Reshaping a nanobody against a dynein light chain

The target is a dynein light chain from Panagrolaimomorpha: MENKNVAAGADSDAQDTSKSRKVSIKASEMSVEMMEKAVLLADEAMQKYNDDGDIAQHIKNGFDLMCPPWHCVVGRKFSSLITHEHGYFLYFFIGKLACVLFKARD

The starting binder is a 124-residue nanobody: QVQLVESGGGLVQTGDSLRLSCAASGRTFSIKEMGWFRQAPGKERELVAAIIVRDGETYYADFAKGRFTISRDNAKNMLYLRMSSLKPEDTAVYYCAAARYLFEPEYAQYYRYWGQGTQVTVSS

Predicted complex (target, then binder):
Amino acid sequence: MENKNVAAGADSDAQDTSKSRKVSIKASEMSVEMMEKAVLLADEAMQKYNDDGDIAQHIKNGFDLMCPPWHCVVGRKFSSLITHEHGYFLYFFIGKLACVLFKARD
Amino acid sequence: QVQLVESGGGLVQTGDSLRLSCAASGRTFSIKEMGWFRQAPGKERELVAAIIVRDGETYYADFAKGRFTISRDNAKNMLYLRMSSLKPEDTAVYYCAAARYLFEPEYAQYYRYWGQGTQVTVSS
Repeated sequence: MENKNVAAGADSDAQDTSKSRKVSIKASEMSVEMMEKAVLLADEAMQKYNDDGDIAQHIKNGFDLMCPPWHCVVGRKFSSLITHEHGYFLYFFIGKLACVLFKARD
Repeated sequence: QVQLVESGGGLVQTGDSLRLSCAASGRTFSIKEMGWFRQAPGKERELVAAIIVRDGETYYADFAKGRFTISRDNAKNMLYLRMSSLKPEDTAVYYCAAARYLFEPEYAQYYRYWGQGTQVTVSS
């Protein structure tokens, strides 16, 4: 029970420094409730940290409170191909920031 | 919790105009986007129009462009849909909806809060 998905940062060059951060779901195997949790954690992290690594850690920490371990990739310029557990993959943008959240197979 | 209550539906003639209203109450500070959806019998719920609460940016389905106008009164927590040049194919239940995040506005699944709906019937 595993899937492969492509995820990448660096899509648009428009800088969103405004009040509201738009969310674009690029690929999801997770419920809307789980997607909202991921977006909440990402938004919280972006208010507290400038470093993408710290943002990834914040999201991972939030998700590791249930069914650990999770893996989180955050950035603005990257490519990836991820083999993950079926049903445990989310790839989204919040503003310009690309976020990937998944569980790996054992 | 947010409650949404629609009003203003009814029976009208082809070519008429109608204004729908939606009163929002409760924890409305959490709402980032609001929209109107419609559902005709036997069809899936579809976006009519949406508005971003903070900056007023709007989105319209193709069938609504040029005929419908979404607007919001921040002070009253009211959402409006002014519909003009109504056609029989606009007959549907119209729903007010609200979201806590700015997901793509056309997907009903991203709206957390829904009203009970108001019927609009456009006769020939």

Residues are numbered sequentially along each chain, not by an antibody scheme. The target's site includes a stretch from K19 to R21, a strand from V23 to I25, K22 between them, and a helical face carrying V32, M35, E36, V39, L40 and D43. The binder meets it mostly through CDR3, with help from CDR2. All structures and binding outcomes here are computed, not measured. Each swap changes a binder residue in the working design, the best so far, and the residues it touches belong to the target.

Problem. K32, in the starting binder's CDR1, has no steady contact with the target. What does K32R do?

Solution. The design is predicted to bind worse, and its placement becomes uncertain. The contacts offer no explanation, and the swap is dropped.

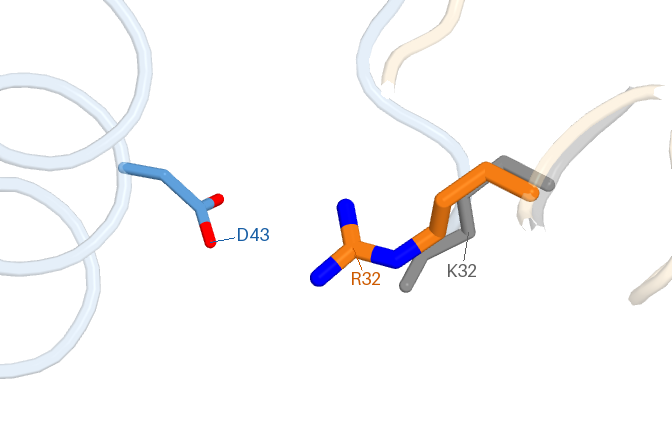
K32R near target D43, with the old side chain gray, the new one orange and target residues blue. In every panel, a dashed line is a polar contact in that particular model; only those that persist from model to model count as bonds in the text.

Problem. In CDR2, R54 rests against K19 and E57 forms a salt bridge with K22. In CDR3, E104 hydrogen-bonds to S24 and the I25 backbone. How do R54Y, E57D and E104K fare together?

Solution. They come out far behind in the prediction, with no reliable docking. Shortening one acid and reversing the other's charge may disrupt those polar contacts, but no single swap can be blamed.

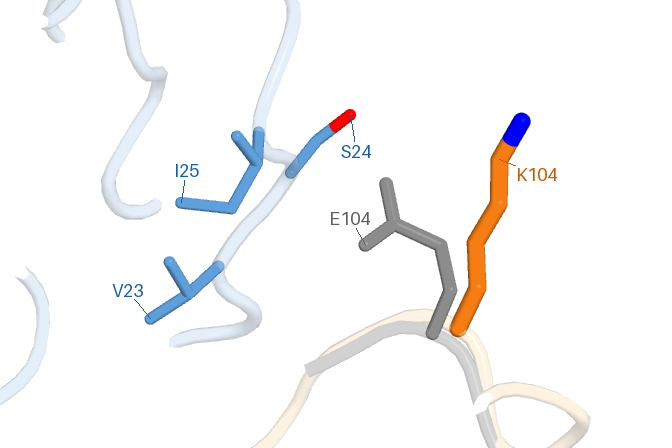
E104K, laid onto the earlier pose, with target V23, S24 and I25.

Problem. I52 in CDR2 grazes K22. L102 in CDR3 lies against S20 and K22 and pairs its backbone with V23, while E104 holds S24 and I25. What follows from I52V, L102V and E104D?

Solution. The prediction is about level, so the starting binder stays. V102 keeps K22 and the backbone pairing, while D104 trades its former bonds for a backbone bond to V23. Y110 gains I25, but Y101 and F103 lose some contact with the helix. Gains and losses may cancel.

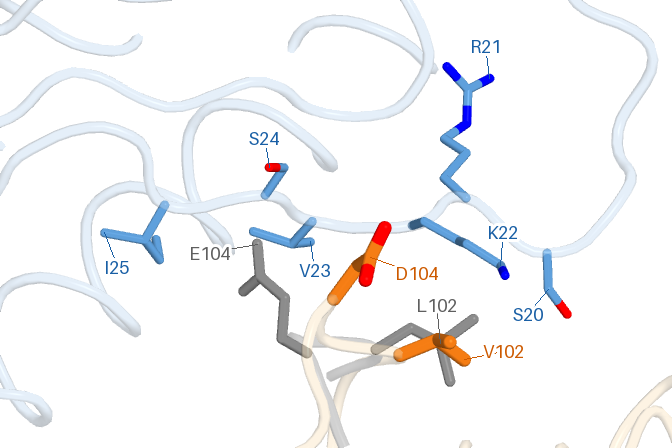
L102V and E104D beside target residues S20 through I25.

Problem. F103 in CDR3 sits between strand and helix, touching V23, I25, E36 and V39, and I52 just reaches K22. What about I52E with F103Y?

Solution. This design is predicted to bind worse and has no dependable placement. Both swaps add polarity to nonpolar side chains, and their effects cannot be separated.

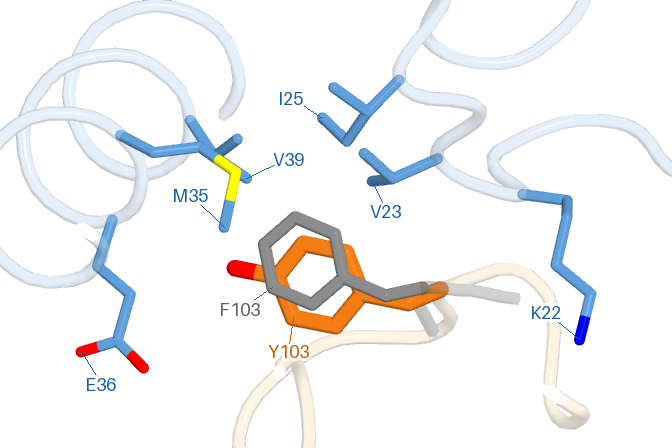
F103Y among target V23, I25, M35, E36 and V39.

Problem. L102 touches S20 and K22 with its side chain and V23 with its backbone. What happens with L102P?

Solution. It comes out behind in the prediction, and the complex is poorly defined. Proline lacks a backbone NH and restricts the chain's shape, which probably interferes with pairing to V23.

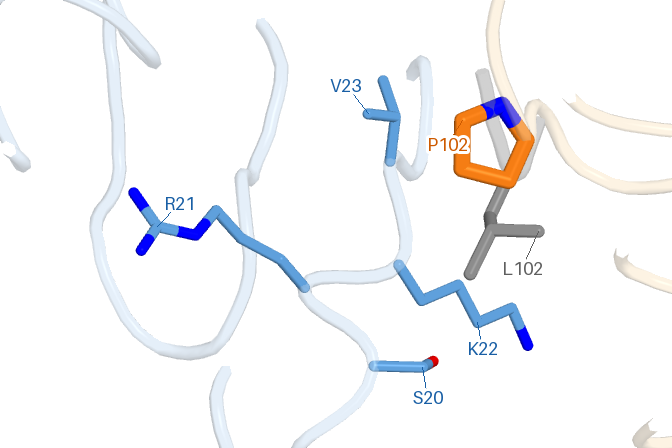
L102P beside target S20, R21, K22 and V23.

Problem. Along with L102 at the strand, CDR3 offers Q109 against V32 and R112 in a salt bridge with E36. What do L102W, Q109A and R112N do?

Solution. The design is predicted to bind far worse, with no trustworthy pose. A bulky ring, a shortened side chain and a lost positive charge could each contribute.

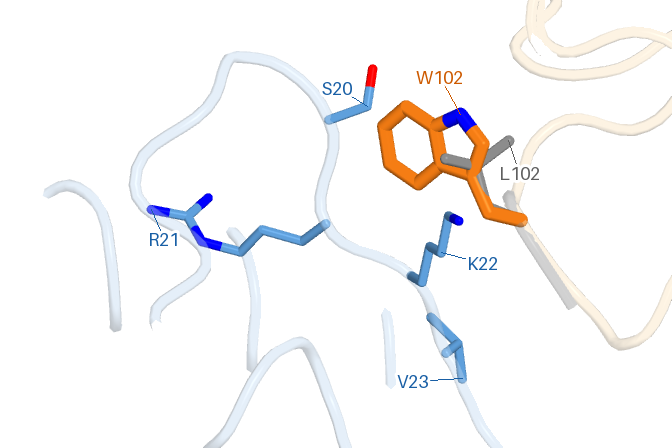
L102W, laid onto the earlier pose, with target S20 through V23.

Problem. R54 rests against K19. How does R54Y fare alone?

Solution. It is predicted to bind better and becomes the working design. The pose shifts, and Y54 lies against both K19 and S20. A neutral ring likely suits the lysine's hydrocarbon stem better than another positive side chain does.

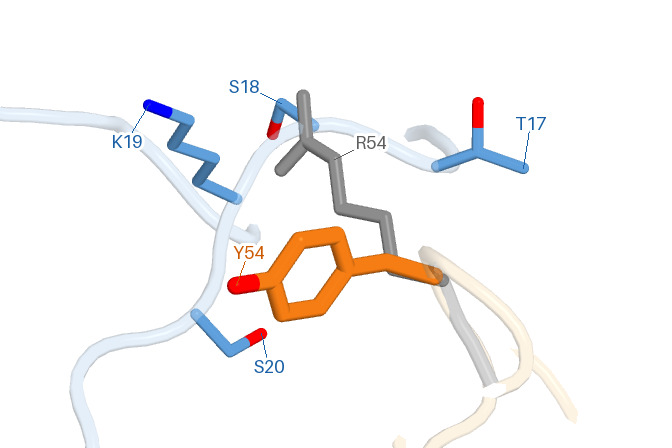
R54Y with target T17 through S20, the old binder laid onto the new pose.

Problem. With Y54 in place, K32 brushes S20. What does K32R do now?

Solution. It comes out behind in the prediction. R32 still only brushes S20, the pose moves, and Y101 loses L40. The larger side chain seems to disturb the fit without gaining a partner.

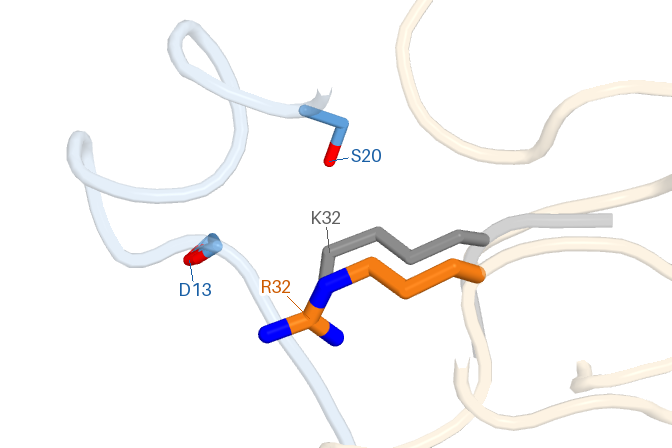
K32R with target D13 and S20.

Problem. K32 lies lightly on S20, and E104 bonds to S24 and the I25 backbone. What if K32R is combined with E104D?

Solution. Predicted binding is far worse, and the docking is uncertain. The setback is larger than with K32R alone, which suggests that the shorter acid adds a cost here.

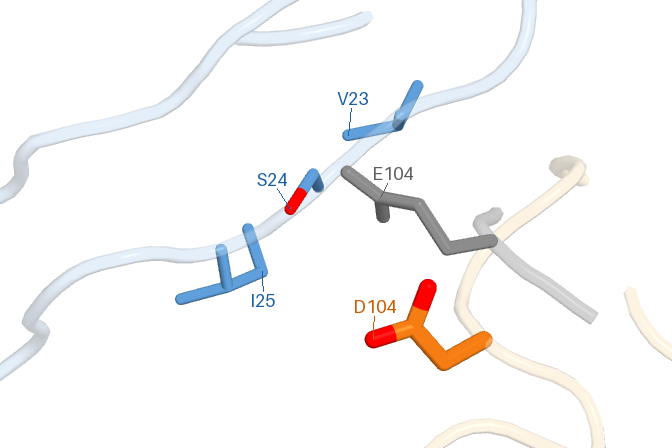
E104D with target V23, S24 and I25.

Problem. I52 skims K22, while Y54 covers K19 and S20. What comes of I52T and Y54S?

Solution. The pair is predicted to bind worse. Neither small polar residue keeps a steady contact, the pose shifts, and L102 loses a contact it has been making with R21. Removing the ring is a plausible cause, though I52T may share the cost.

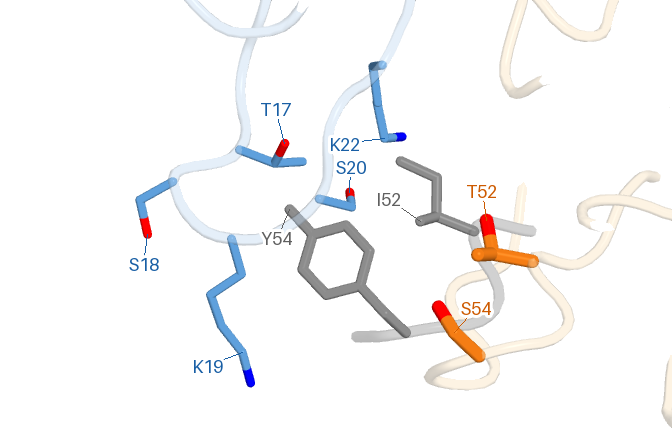
Y54S and I52T with target T17 through S20 and K22.

Problem. F103 contacts V23, I25, E36 and V39. What does F103Y do by itself?

Solution. It comes out far behind in the prediction, without a credible pose. The only addition is a hydroxyl, which may lack room or a bonding partner as this design presents the ring.

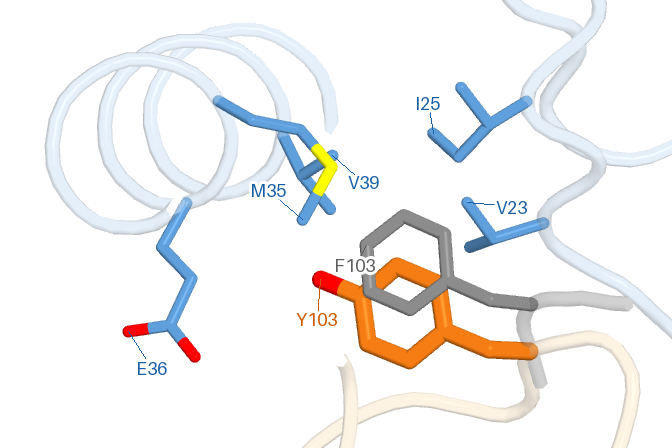
F103Y with target V23, I25, M35, E36 and V39.

Problem. E104 reaches S24 and the I25 backbone. How does E104D fare as the only swap?

Solution. The design is predicted to bind far worse, and its position is unresolved. Aspartate keeps the charge but is one carbon shorter, so reach probably matters. Its earlier level result came with I52V and L102V, in a design with R54 and different contacts.

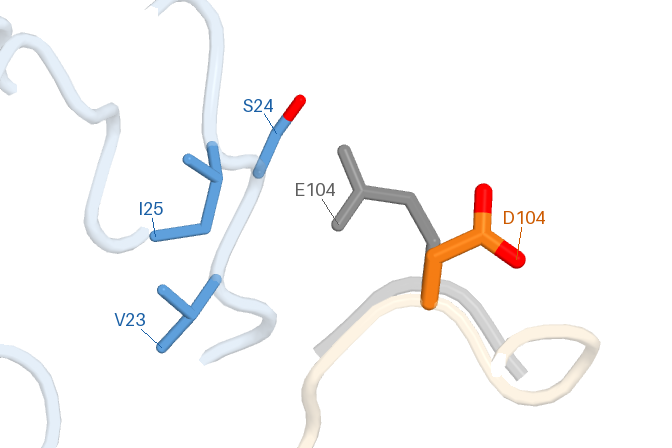
E104D beside target V23, S24 and I25.

Problem. Y101 in CDR3 lies on the helix at E36, V39 and L40. What does Y101F do?

Solution. It comes out ahead in the prediction and joins Y54 in the working design. F101 touches the same residues, so the contacts alone do not explain the gain. A ring without a hydroxyl may be easier to bury against valine and leucine.

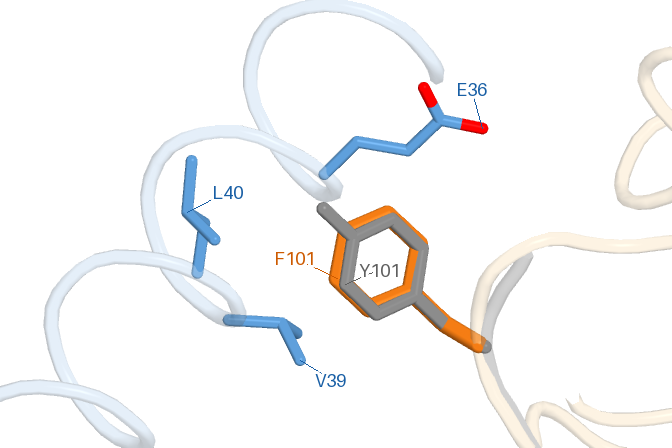
Y101F against target E36, V39 and L40.

Problem. L102 now lies along S20, R21 and K22 and pairs with V23. What is the effect of L102R?

Solution. This design is predicted to bind worse. R102 keeps R21, K22 and the V23 pairing and hydrogen-bonds to the S20 backbone. The pose shifts, with Y110 gaining I25 and M35 while E57 loses its salt bridge to K22. In this setting, the gains apparently fail to cover the loss.

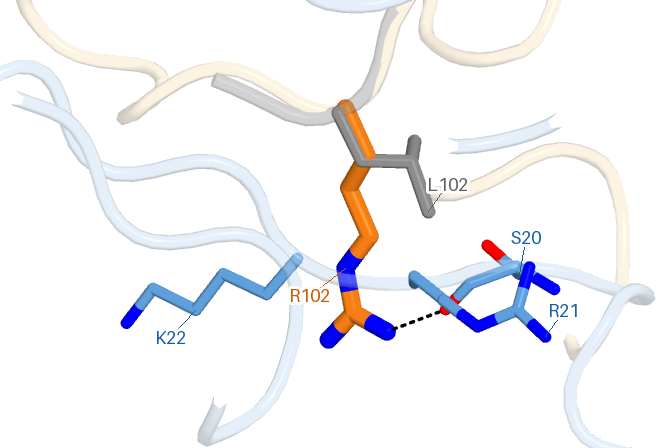
L102R with target S20, R21 and K22, the old binder laid onto the new pose.

Problem. K32 still grazes S20. How does K32R fare alongside Y54 and F101?

Solution. It falls far behind in the prediction. R32 finds no steady partner, and Y110 gains I25. These small changes do not account for so large a drop.

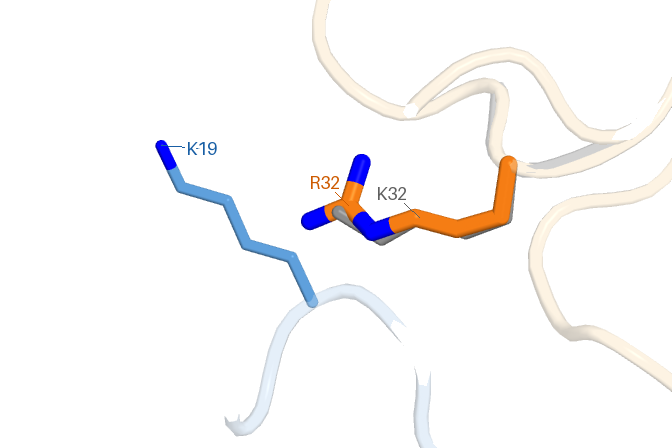
K32R with target K19, the old binder laid onto the new pose.

Problem. K32 grazes S20, L102 lines S20 through V23, and Q109 touches V32. What happens with K32R, L102R and Q109E together?

Solution. The combination is predicted to bind better, and all three swaps enter the working design. R32 now lies against K19 and forms a salt bridge with D43. R102 bonds to the S20 backbone and keeps the V23 pairing, despite sitting near the like charge of K22. E109 stays on V32. Elsewhere D55 gains S20, F101 gains D43 and F103 trades E36 for M35, while the bridge from E57 to K22 is lost. Each arginine is unfavorable alone, so the gain probably depends on the combination, with the share of Q109E unknown.

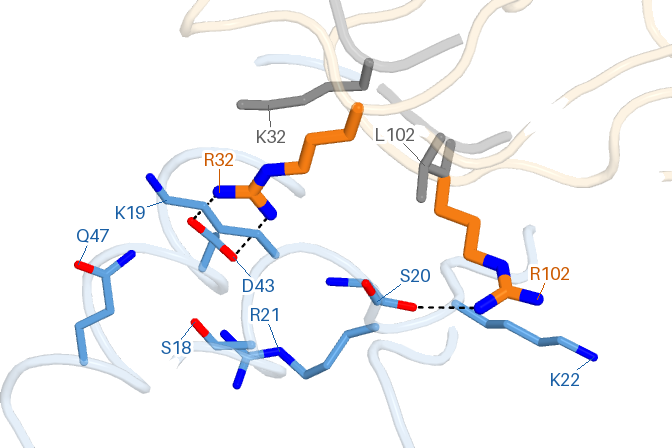
L102R and K32R with target S18 through K22, D43 and Q47.

Problem. F103 now touches V23, I25, M35 and V39. What does F103P do?

Solution. It is predicted to bind far worse. P103 scarcely reaches V23, and the pose shifts. R100 gains a salt bridge with E36, but F101 slides from L40 and D43 toward V23, and D55 leaves S20. Proline is probably too small to fill the aromatic ring's space, and it may also bend the loop.

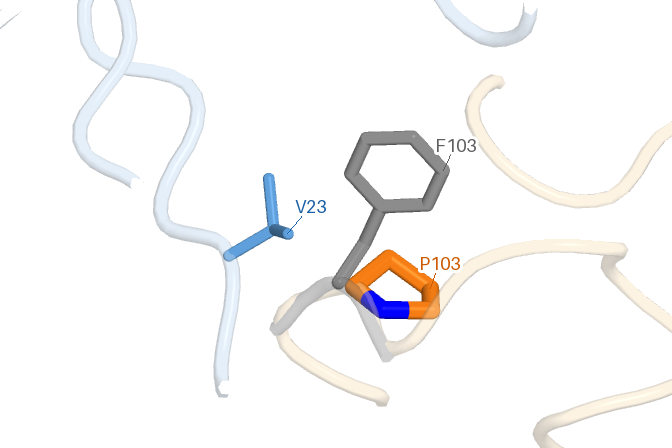
F103P with target V23, the old binder laid onto the new pose.

Problem. R102 bonds to the S20 and V23 backbones and lies along R21 and K22. What does the reversal R102L do?

Solution. It comes out far behind in the prediction. L102 keeps the V23 pairing, and both the E57 bridge and the F103 contact with E36 return. However, the S20 hydrogen bond goes, R32 loses K19, D55 loses S20 and F101 loses D43. With R32 and E109 present, R102 appears to support the wider arrangement.

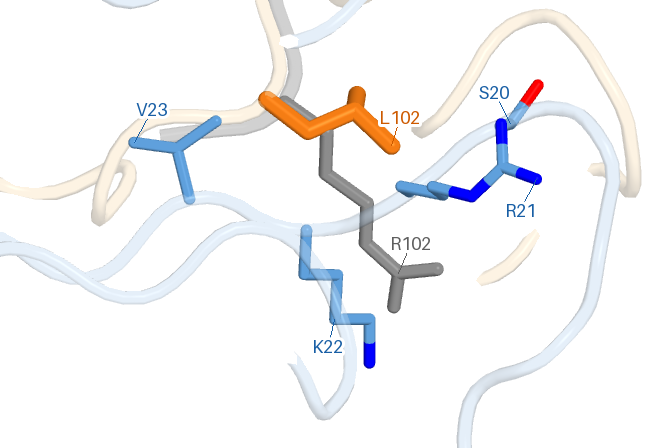
R102L with target S20, R21, K22 and V23.

Problem. D55 in CDR2 rests on S20, and F103 contacts V23, I25, M35 and V39. How do D55S and F103Y fare?

Solution. The design is predicted to bind better, and both swaps are kept. S55 only brushes S20. Y103 retains V23, I25 and M35, gives up V39 and hydrogen-bonds to E36, which R100 now touches too. The hydroxyl has a partner in this arrangement, which may explain the contrast with earlier F103Y designs, though D55S could also contribute.

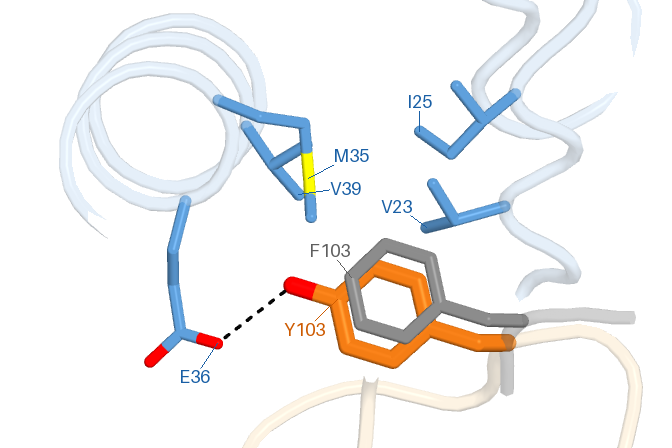
F103Y among target V23, I25, M35, E36 and V39.

This last design is the best overall. It carries K32R, R54Y, D55S, Y101F, L102R, F103Y and Q109E, and is predicted to bind far better than the start, with a confidently modelled interface.

Its sequence is: QVQLVESGGGLVQTGDSLRLSCAASGRTFSIREMGWFRQAPGKERELVAAIIVYSGETYYADFAKGRFTISRDNAKNMLYLRMSSLKPEDTAVYYCAAARFRYEPEYAEYYRYWGQGTQVTVSS

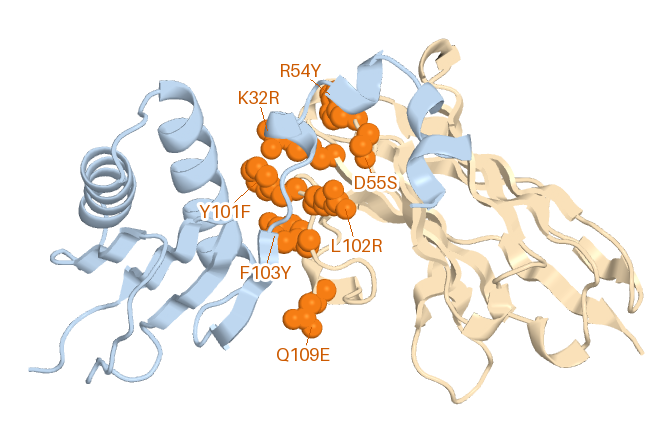
The final complex, with the target pale blue, the binder pale orange and the changed side chains as orange spheres.

The predictions favor a binder whose CDR3 pairs with the target's strand and lays aromatic rings against the neighboring helix. Binder position 101 prefers phenylalanine over target V39 and L40. Position 103 needs a ring against V23, I25 and M35, with tyrosine favored only in the design where it bonds to E36. Position 102 should keep its backbone bond to V23, and position 104 does best with a glutamate that reaches S24.

Around that core, the predictions favor tyrosine at binder position 54 against target K19. In the final model, binder R100 and R112 pair with target E36, and binder R32 with target D43. Arginines at 32 and 102 are favored together, in the presence of E109, but not singly. Avoid proline at 102 or 103, be wary of shortening 54 or 104, and judge each polar swap by whether its surroundings give it a partner.